# Fitting an antibody to a face of mixed charge and grease

A surface that mixes exposed isoleucines with charged side chains and polar loops poses an awkward problem: a binder has to cover the greasy parts without stranding the polar groups beside them. The target here was a transcriptional regulatory protein from Gammaproteobacteria, possibly a single domain of it, and the binder was an antibody Fv.

Target: MDKAIVIADHCGLITYVNAEFEQLFGWRSQEIINQPVLTIIPSRFHDAHNIGFSRLVVTEQSLSLNRPFNLVGVKKSGEEFNAVHVFRAIKTNGEWIIGANIFLPNENFVS

Starting Fv: VH: EVQLQESGAELMKPGASVKISCKATGYSVTNSFMEWIKQRPGHSLEWIGEIFASLDYIYYNEKVKGKVTFTADASSNTAYMQLSSLTSEDSAVYYCARSTPYLDYWGQGTTLTVSS VL: DIELTQSPATLSVTPGDSVSLSCRASQSIGENLHWYQQKSHESPRLLIKYASERLSGIPSRFSGSGSGTDFTLSINSVETEDFGVYFCQQDSSRPYTFGGGTKLDIK

Here is the predicted structure of the unmutated complex.
Amino acid sequence: MDKAIVIADHCGLITYVNAEFEQLFGWRSQEIINQPVLTIIPSRFHDAHNIGFSRLVVTEQSLSLNRPFNLVGVKKSGEEFNAVHVFRAIKTNGEWIIGANIFLPNENFVS
Amino acid sequence: EVQLQESGAELMKPGASVKISCKATGYSVTNSFMEWIKQRPGHSLEWIGEIFASLDYIYYNEKVKGKVTFTADASSNTAYMQLSSLTSEDSAVYYCARSTPYLDYWGQGTTLTVSS
Amino acid sequence: DIELTQSPATLSVTPGDSVSLSCRASQSIGENLHWYQQKSHESPRLLIKYASERLSGIPSRFSGSGSGTDFTLSINSVETEDFGVYFCQQDSSRPYTFGGGTKLDIK
């Protein structure tokens, strides 16, 4: 499976997902576009996510970009799973846009 | 399966312009970062810059600002790099590559020769 | 710009030898360092991402180590197919940069 992609706007709303994301998380694009990115994050992590996201928008800084993080995602079914996230961000027209490349751990480990 | 197919070799005169294409299969080129890399004979690889077309984002290495223009077309799933005002220093192989941010897929390279 | 210095420039070895290739960054880049192999007349091929993570399909004789400023690519028991040029590359900050390369030659 190639990388899953999710892109969120400065408000934390999903603006794009690819087919691999749909396959991995169980959401269809039409169901998840304009939903909070928190929808794919376990509720116990929502506060930490919101603080990190607000810090990027306010300070225009992030220490997490281009680095792999092993994070927990939640599927439409409610199933939780570990995946490697690589966050990327751009600033365009004065607004931050943040995306993640998401990989299953077995696809990212050396053999 | 992800593949990047570049346009064929070019022989150009000084002062001309050229447009190199990079057609992607297996993923959406406009919804991912595309990097462009230059390699002159006897030199290392040089990062030219990147485009994320659906977000209207382009970054040019300062060393090439004014020399290159990136574009992409969603309907053909093709990225382009245009080089202007060619000189012999532009003679090189040019690669497109997908980044994640490491460069996991590369085009086969386009050889540009600018005759003296 | 972050400068990556690779050494040695050329390394001549016999198949079966074990070698280490060095990449040094002009400032800390954490583990945002990737290794590529380029054989004659081919595009580069990603071998190691994030300093030490070997890609699927890359032989286990290749390994990477290091963080911060000093990085090493090791090849245990070089095979004839390994000859070519090896590049390190950083993506810690723009502009992204490559090292000057190490050419691995047959002795």

All structures and effects here came from computational prediction, and none was measured. Numbering runs sequentially along each chain, and residues not marked heavy or light belong to the target.

## The first and third heavy loops

The first step, heavy Asn31Trp, was predicted to bind far worse than the starting design. The asparagine, in CDR-H1, had rested against Tyr16, and the variant could not be placed reliably on the target. A bulky indole may not have fitted there.

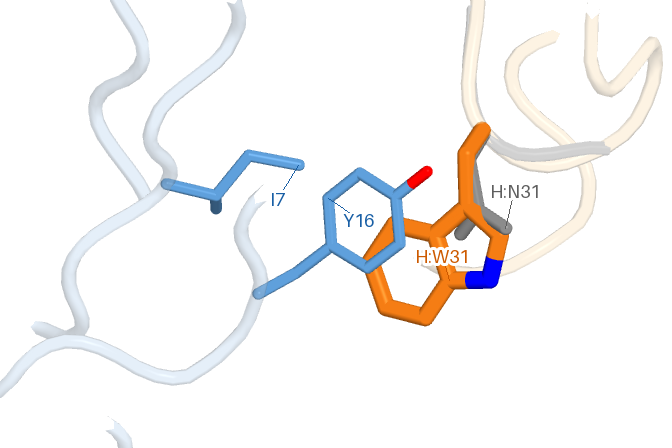
Heavy Asn31Trp overlaid on the earlier pose near Ile7 and Tyr16, with the old side chain gray, the new one orange and target residues blue. In every panel, a dashed line is a polar contact in that particular model; the description keeps to bonds found in a majority of the models.

Heavy Asn31Asp/Ser99Asp seemed to hurt modelled binding badly. Ser99, in heavy CDR-H3, had hydrogen-bonded to Arg88, including through the backbone. Aspartate might look a natural partner for arginine, but no convincing complex emerged, and either swap could have been responsible.

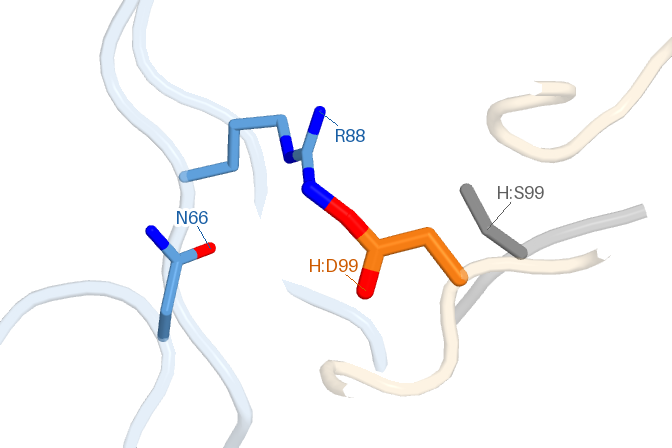
Heavy Ser99Asp with Asn66 and Arg88.

Predicted binding after heavy Arg98His with light Tyr96Phe was far worse than that of the starting design. Heavy Arg98 had formed a salt bridge with Asp2, despite sitting near the positive Lys3, and light Tyr96 had hydrogen-bonded to Asn66. Histidine is shorter and mostly neutral, and phenylalanine lacks the hydroxyl, so both interactions were at risk. No dependable pose remained to show which mattered.

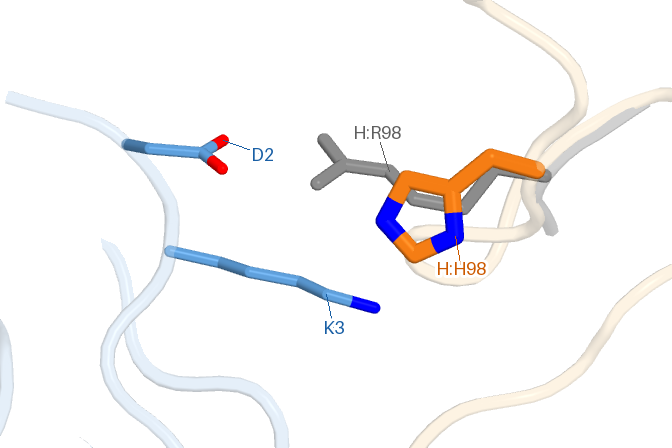
Heavy Arg98His overlaid on the earlier pose beside Asp2 and Lys3.

## The light framework and second heavy loop

Light Lys49Leu came out stronger than the starting design in predicted binding and was kept. This framework lysine had only grazed Asn108, whereas leucine packed against Phe109 in the target's C-terminal tail. A nonpolar side chain plausibly suited that ring better than a charged one. Elsewhere, heavy Thr100 gained packing on Asn101, heavy Pro101 settled against Arg88, and heavy Tyr102 replaced heavy Ser32 in hydrogen-bonding to Lys3. Light Tyr50 lost its hydrogen bond to the Asn66 backbone.

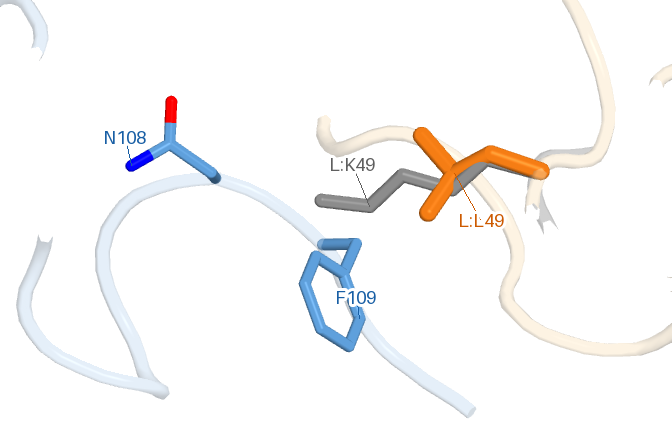
Light Lys49Leu with Asn108 and Phe109.

I'd call heavy Leu55Phe/Tyr102Ile a big loser for predicted binding against the best design so far. Leu55, in heavy CDR-H2, had packed on Ile90 and Ile97 and made a backbone hydrogen bond to Thr92. The variant had no trustworthy pose. The ring may have crowded those isoleucines, or the loss of the tyrosine's hydrogen bond to Lys3 may have been costly.

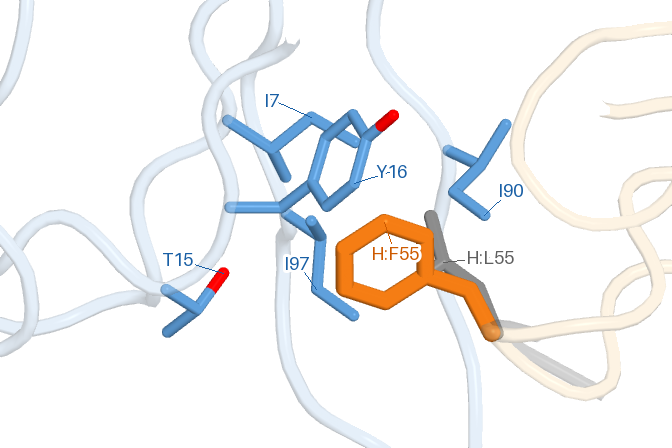
Heavy Leu55Phe overlaid on the earlier pose near Ile7, Tyr16, Ile90 and Ile97.

Set against the best design so far, heavy Leu55His/Arg98Tyr was far inferior in computed binding. It put a polar ring where leucine had met the isoleucines and removed the charge that paired with Asp2. Again the binder's placement was uncertain, and the two effects could not be separated.

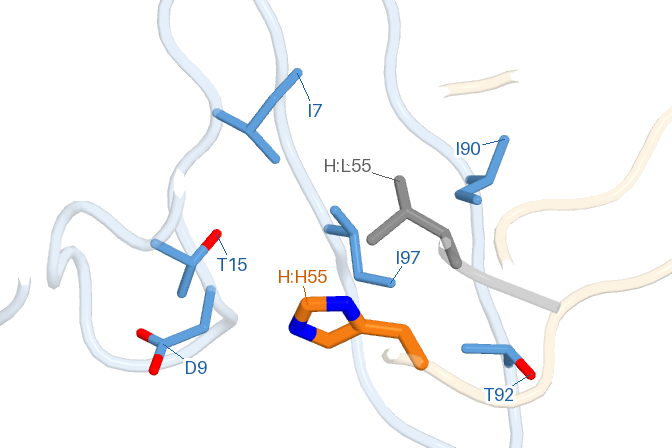
Heavy Leu55His with Ile7, Ile90, Thr92 and Ile97.

## The C-terminal tail and Lys3

Light Arg54Gly seemed neutral for predicted binding and was not kept. This CDR-L2 arginine had made a main-chain hydrogen bond with Val110, while glycine only brushed Asn108, Phe109 and Val110. Apparently neither that bond nor the long side chain added much.

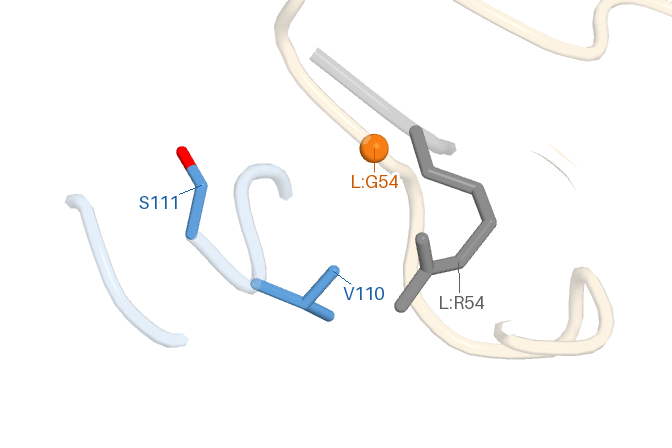
Light Arg54Gly with Val110 and Ser111.

Modelled binding after light Glu53Lys was better than that of the best design so far, and the swap was carried forward. Both side chains packed on Phe109, and light Ser56 gained a hydrogen bond to the Asn108 backbone. Positive charge may have suited a tail that carries Glu107, but no salt bridge appeared, so the contacts explained the gain only partly.

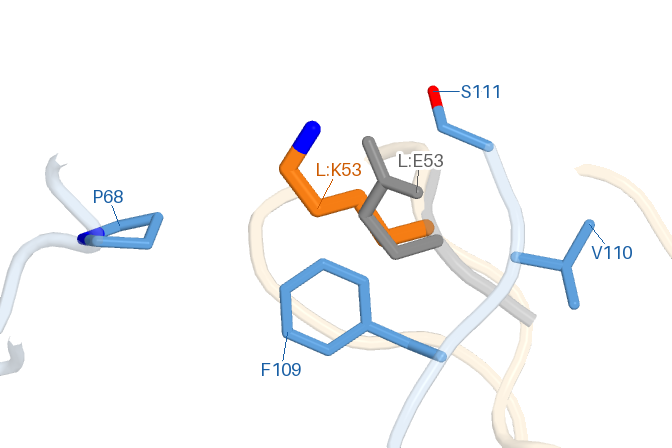
Light Glu53Lys with Pro68, Phe109, Val110 and Ser111.

Heavy Tyr57Phe/Tyr102Glu was predicted to bind more strongly and became the best design so far. Heavy Phe57 packed on Ile90, as the tyrosine had. Heavy Glu102 turned a hydrogen bond and packing contact with Lys3 into a salt bridge and also hydrogen-bonded to Asn108, while light Tyr50 gained contact with Phe109. The charge pairing was an attractive explanation, but neither swap was tried alone.

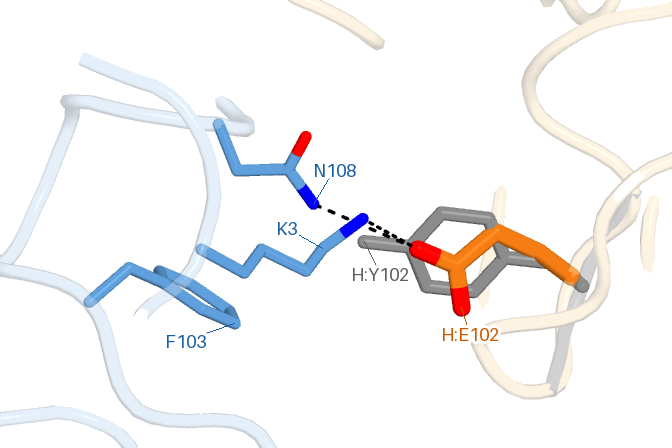
Heavy Tyr102Glu with Lys3, Phe103 and Asn108.

I'd call light Ser56Met neutral for predicted binding, and the serine stayed. Methionine kept the main-chain hydrogen bond with Asn108 and lay against Asn106, Asn108, Phe109 and Val110, but gave up the serine's other bond to the Asn108 backbone. The added packing may have merely offset that loss.

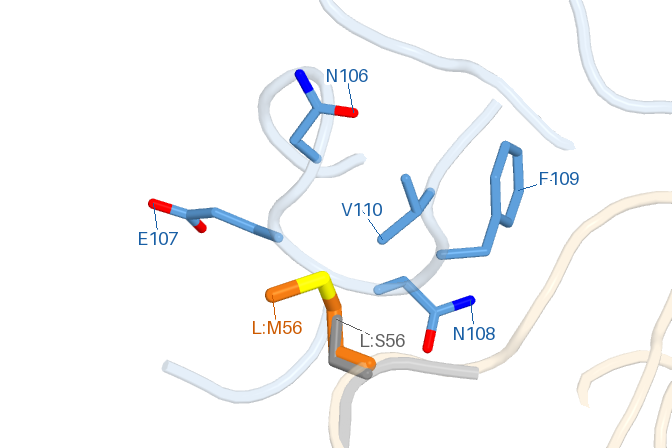
Light Ser56Met along the tail from Asn106 to Val110.

## The strand face and neighbouring loops

Heavy Ser99Asn with light Asn32Asp was far inferior to the best design so far in modelled binding, with no reliable pose. The first swap enlarged the serine that bonded to Arg88. The second, in CDR-L1, replaced an amide that had hydrogen-bonded to the Asn66 backbone with a carboxylate, which cannot donate such a bond. Either could have done the damage.

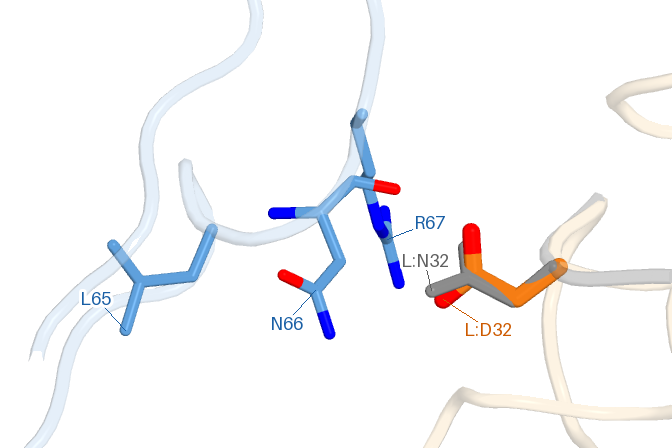
Light Asn32Asp overlaid on the earlier pose beside Leu65, Asn66 and Arg67.

Heavy Phe52Thr seemed to hurt predicted binding severely. The CDR-H2 ring had spanned Ile7 and Ile90, whereas threonine held no lasting contact with the target. The damage spread to heavy CDR-H3, where Ser99 lost its backbone bond to Arg88, Pro101 its packing on Arg88, and Asp104 its salt bridge with Lys3. A new heavy Glu50 salt bridge with Arg88 and a heavy Asn31 hydrogen bond to Tyr16 did not compensate, suggesting that the ring helped seat the whole interface.

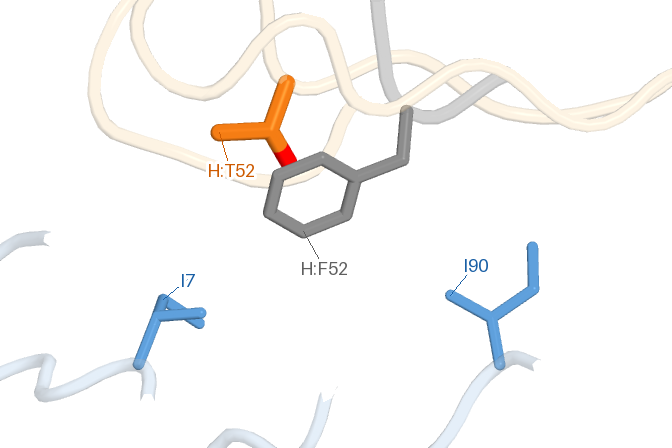
Heavy Phe52Thr with Ile7 and Ile90.

Computed binding after heavy Phe57Trp was worse than that of the best design so far. Tryptophan reached beyond Ile90 to Arg88, Ala89 and Ile97, but the binder shifted. Heavy Glu35 and Glu50 gained salt bridges with Arg88, and heavy Phe52 moved from Ile7 to Ile5. Heavy Phe33 left Ile90, and heavy Leu55 left Ile97. The larger ring seemed to win its contacts at its neighbours' expense.

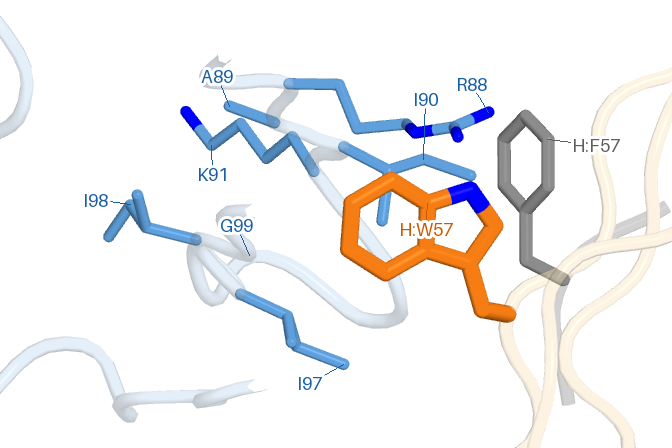
Heavy Phe57Trp with Arg88, Ala89, Ile90 and Ile97.

Heavy Phe33Lys with light Arg54Val was far weaker in predicted binding and yielded no credible pose. Heavy Phe33 had packed on Arg88 and Ile90, an unwelcoming spot for a positive charge. Since light position 54 had tolerated glycine, I suspected the lysine, though branched valine might have disturbed the backbone bond with Val110 or the loop's shape.

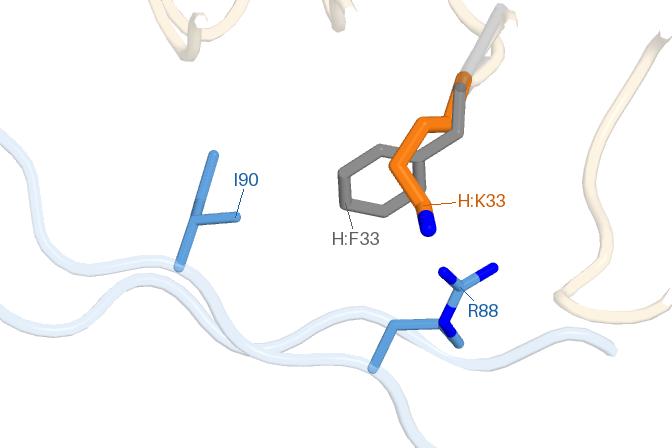
Heavy Phe33Lys overlaid on the earlier pose beside Arg88 and Ile90.

I'd call light Leu49Phe a loser for predicted binding. Phenylalanine still touched Phe109, but light Tyr50 lost its own contact with that ring and packed on Val86 instead. The extra bulk probably disrupted their shared fit.

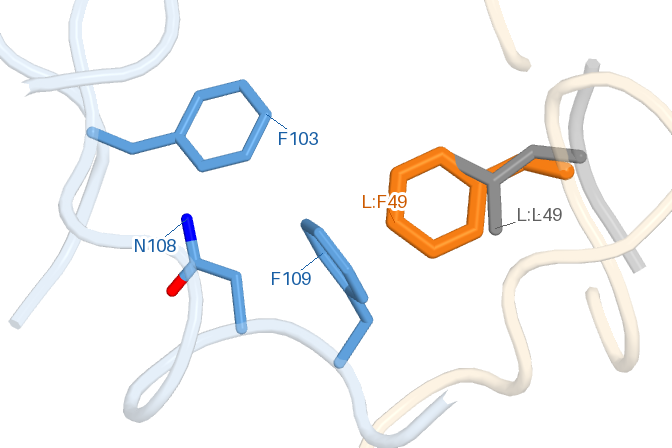
Light Leu49Phe with Phe103, Asn108 and Phe109.

## What this target wants

The best design overall carried light Lys49Leu/Glu53Lys and heavy Tyr57Phe/Tyr102Glu. It had a confidently modelled interface and was predicted to bind far better than the start.

Final Fv: VH: EVQLQESGAELMKPGASVKISCKATGYSVTNSFMEWIKQRPGHSLEWIGEIFASLDFIYYNEKVKGKVTFTADASSNTAYMQLSSLTSEDSAVYYCARSTPELDYWGQGTTLTVSS VL: DIELTQSPATLSVTPGDSVSLSCRASQSIGENLHWYQQKSHESPRLLILYASKRLSGIPSRFSGSGSGTDFTLSINSVETEDFGVYFCQQDSSRPYTFGGGTKLDIK

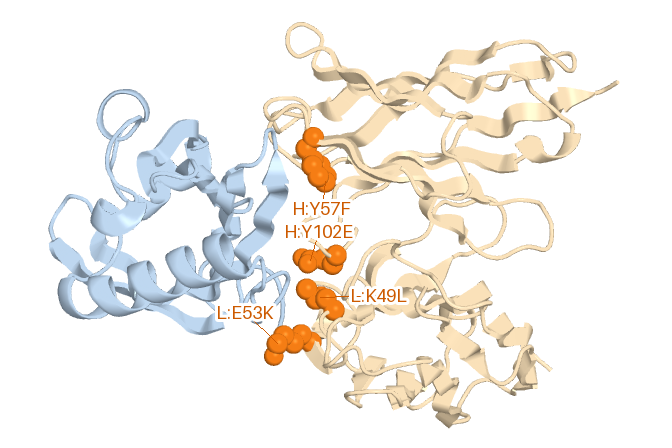
The final complex, with the target pale blue, the binder pale orange and side chains changed from the start as orange spheres.

The predictions favored well-fitted nonpolar side chains over the strand face around Ile7, Ile90 and Ile97: phenylalanine at heavy 33, 52 and 57, and leucine at heavy 55. At the tail, they favored light Leu49, Tyr50 and Lys53 gathered around Phe109, while light 54 and 56 each tolerated a change.

The preferred polar arrangement paired heavy Glu102 and Asp104 with Lys3, heavy Arg98 with Asp2, heavy Ser99 with Arg88, and light Asn32 with the Asn66 backbone. Support for these was less direct, since they were changed only alongside other swaps or not at all.

The clearest things to avoid were shrinking heavy 52 and adding oversized rings at heavy 31, heavy 57 or light 49. In these models, extra contacts did not pay when they displaced existing packing.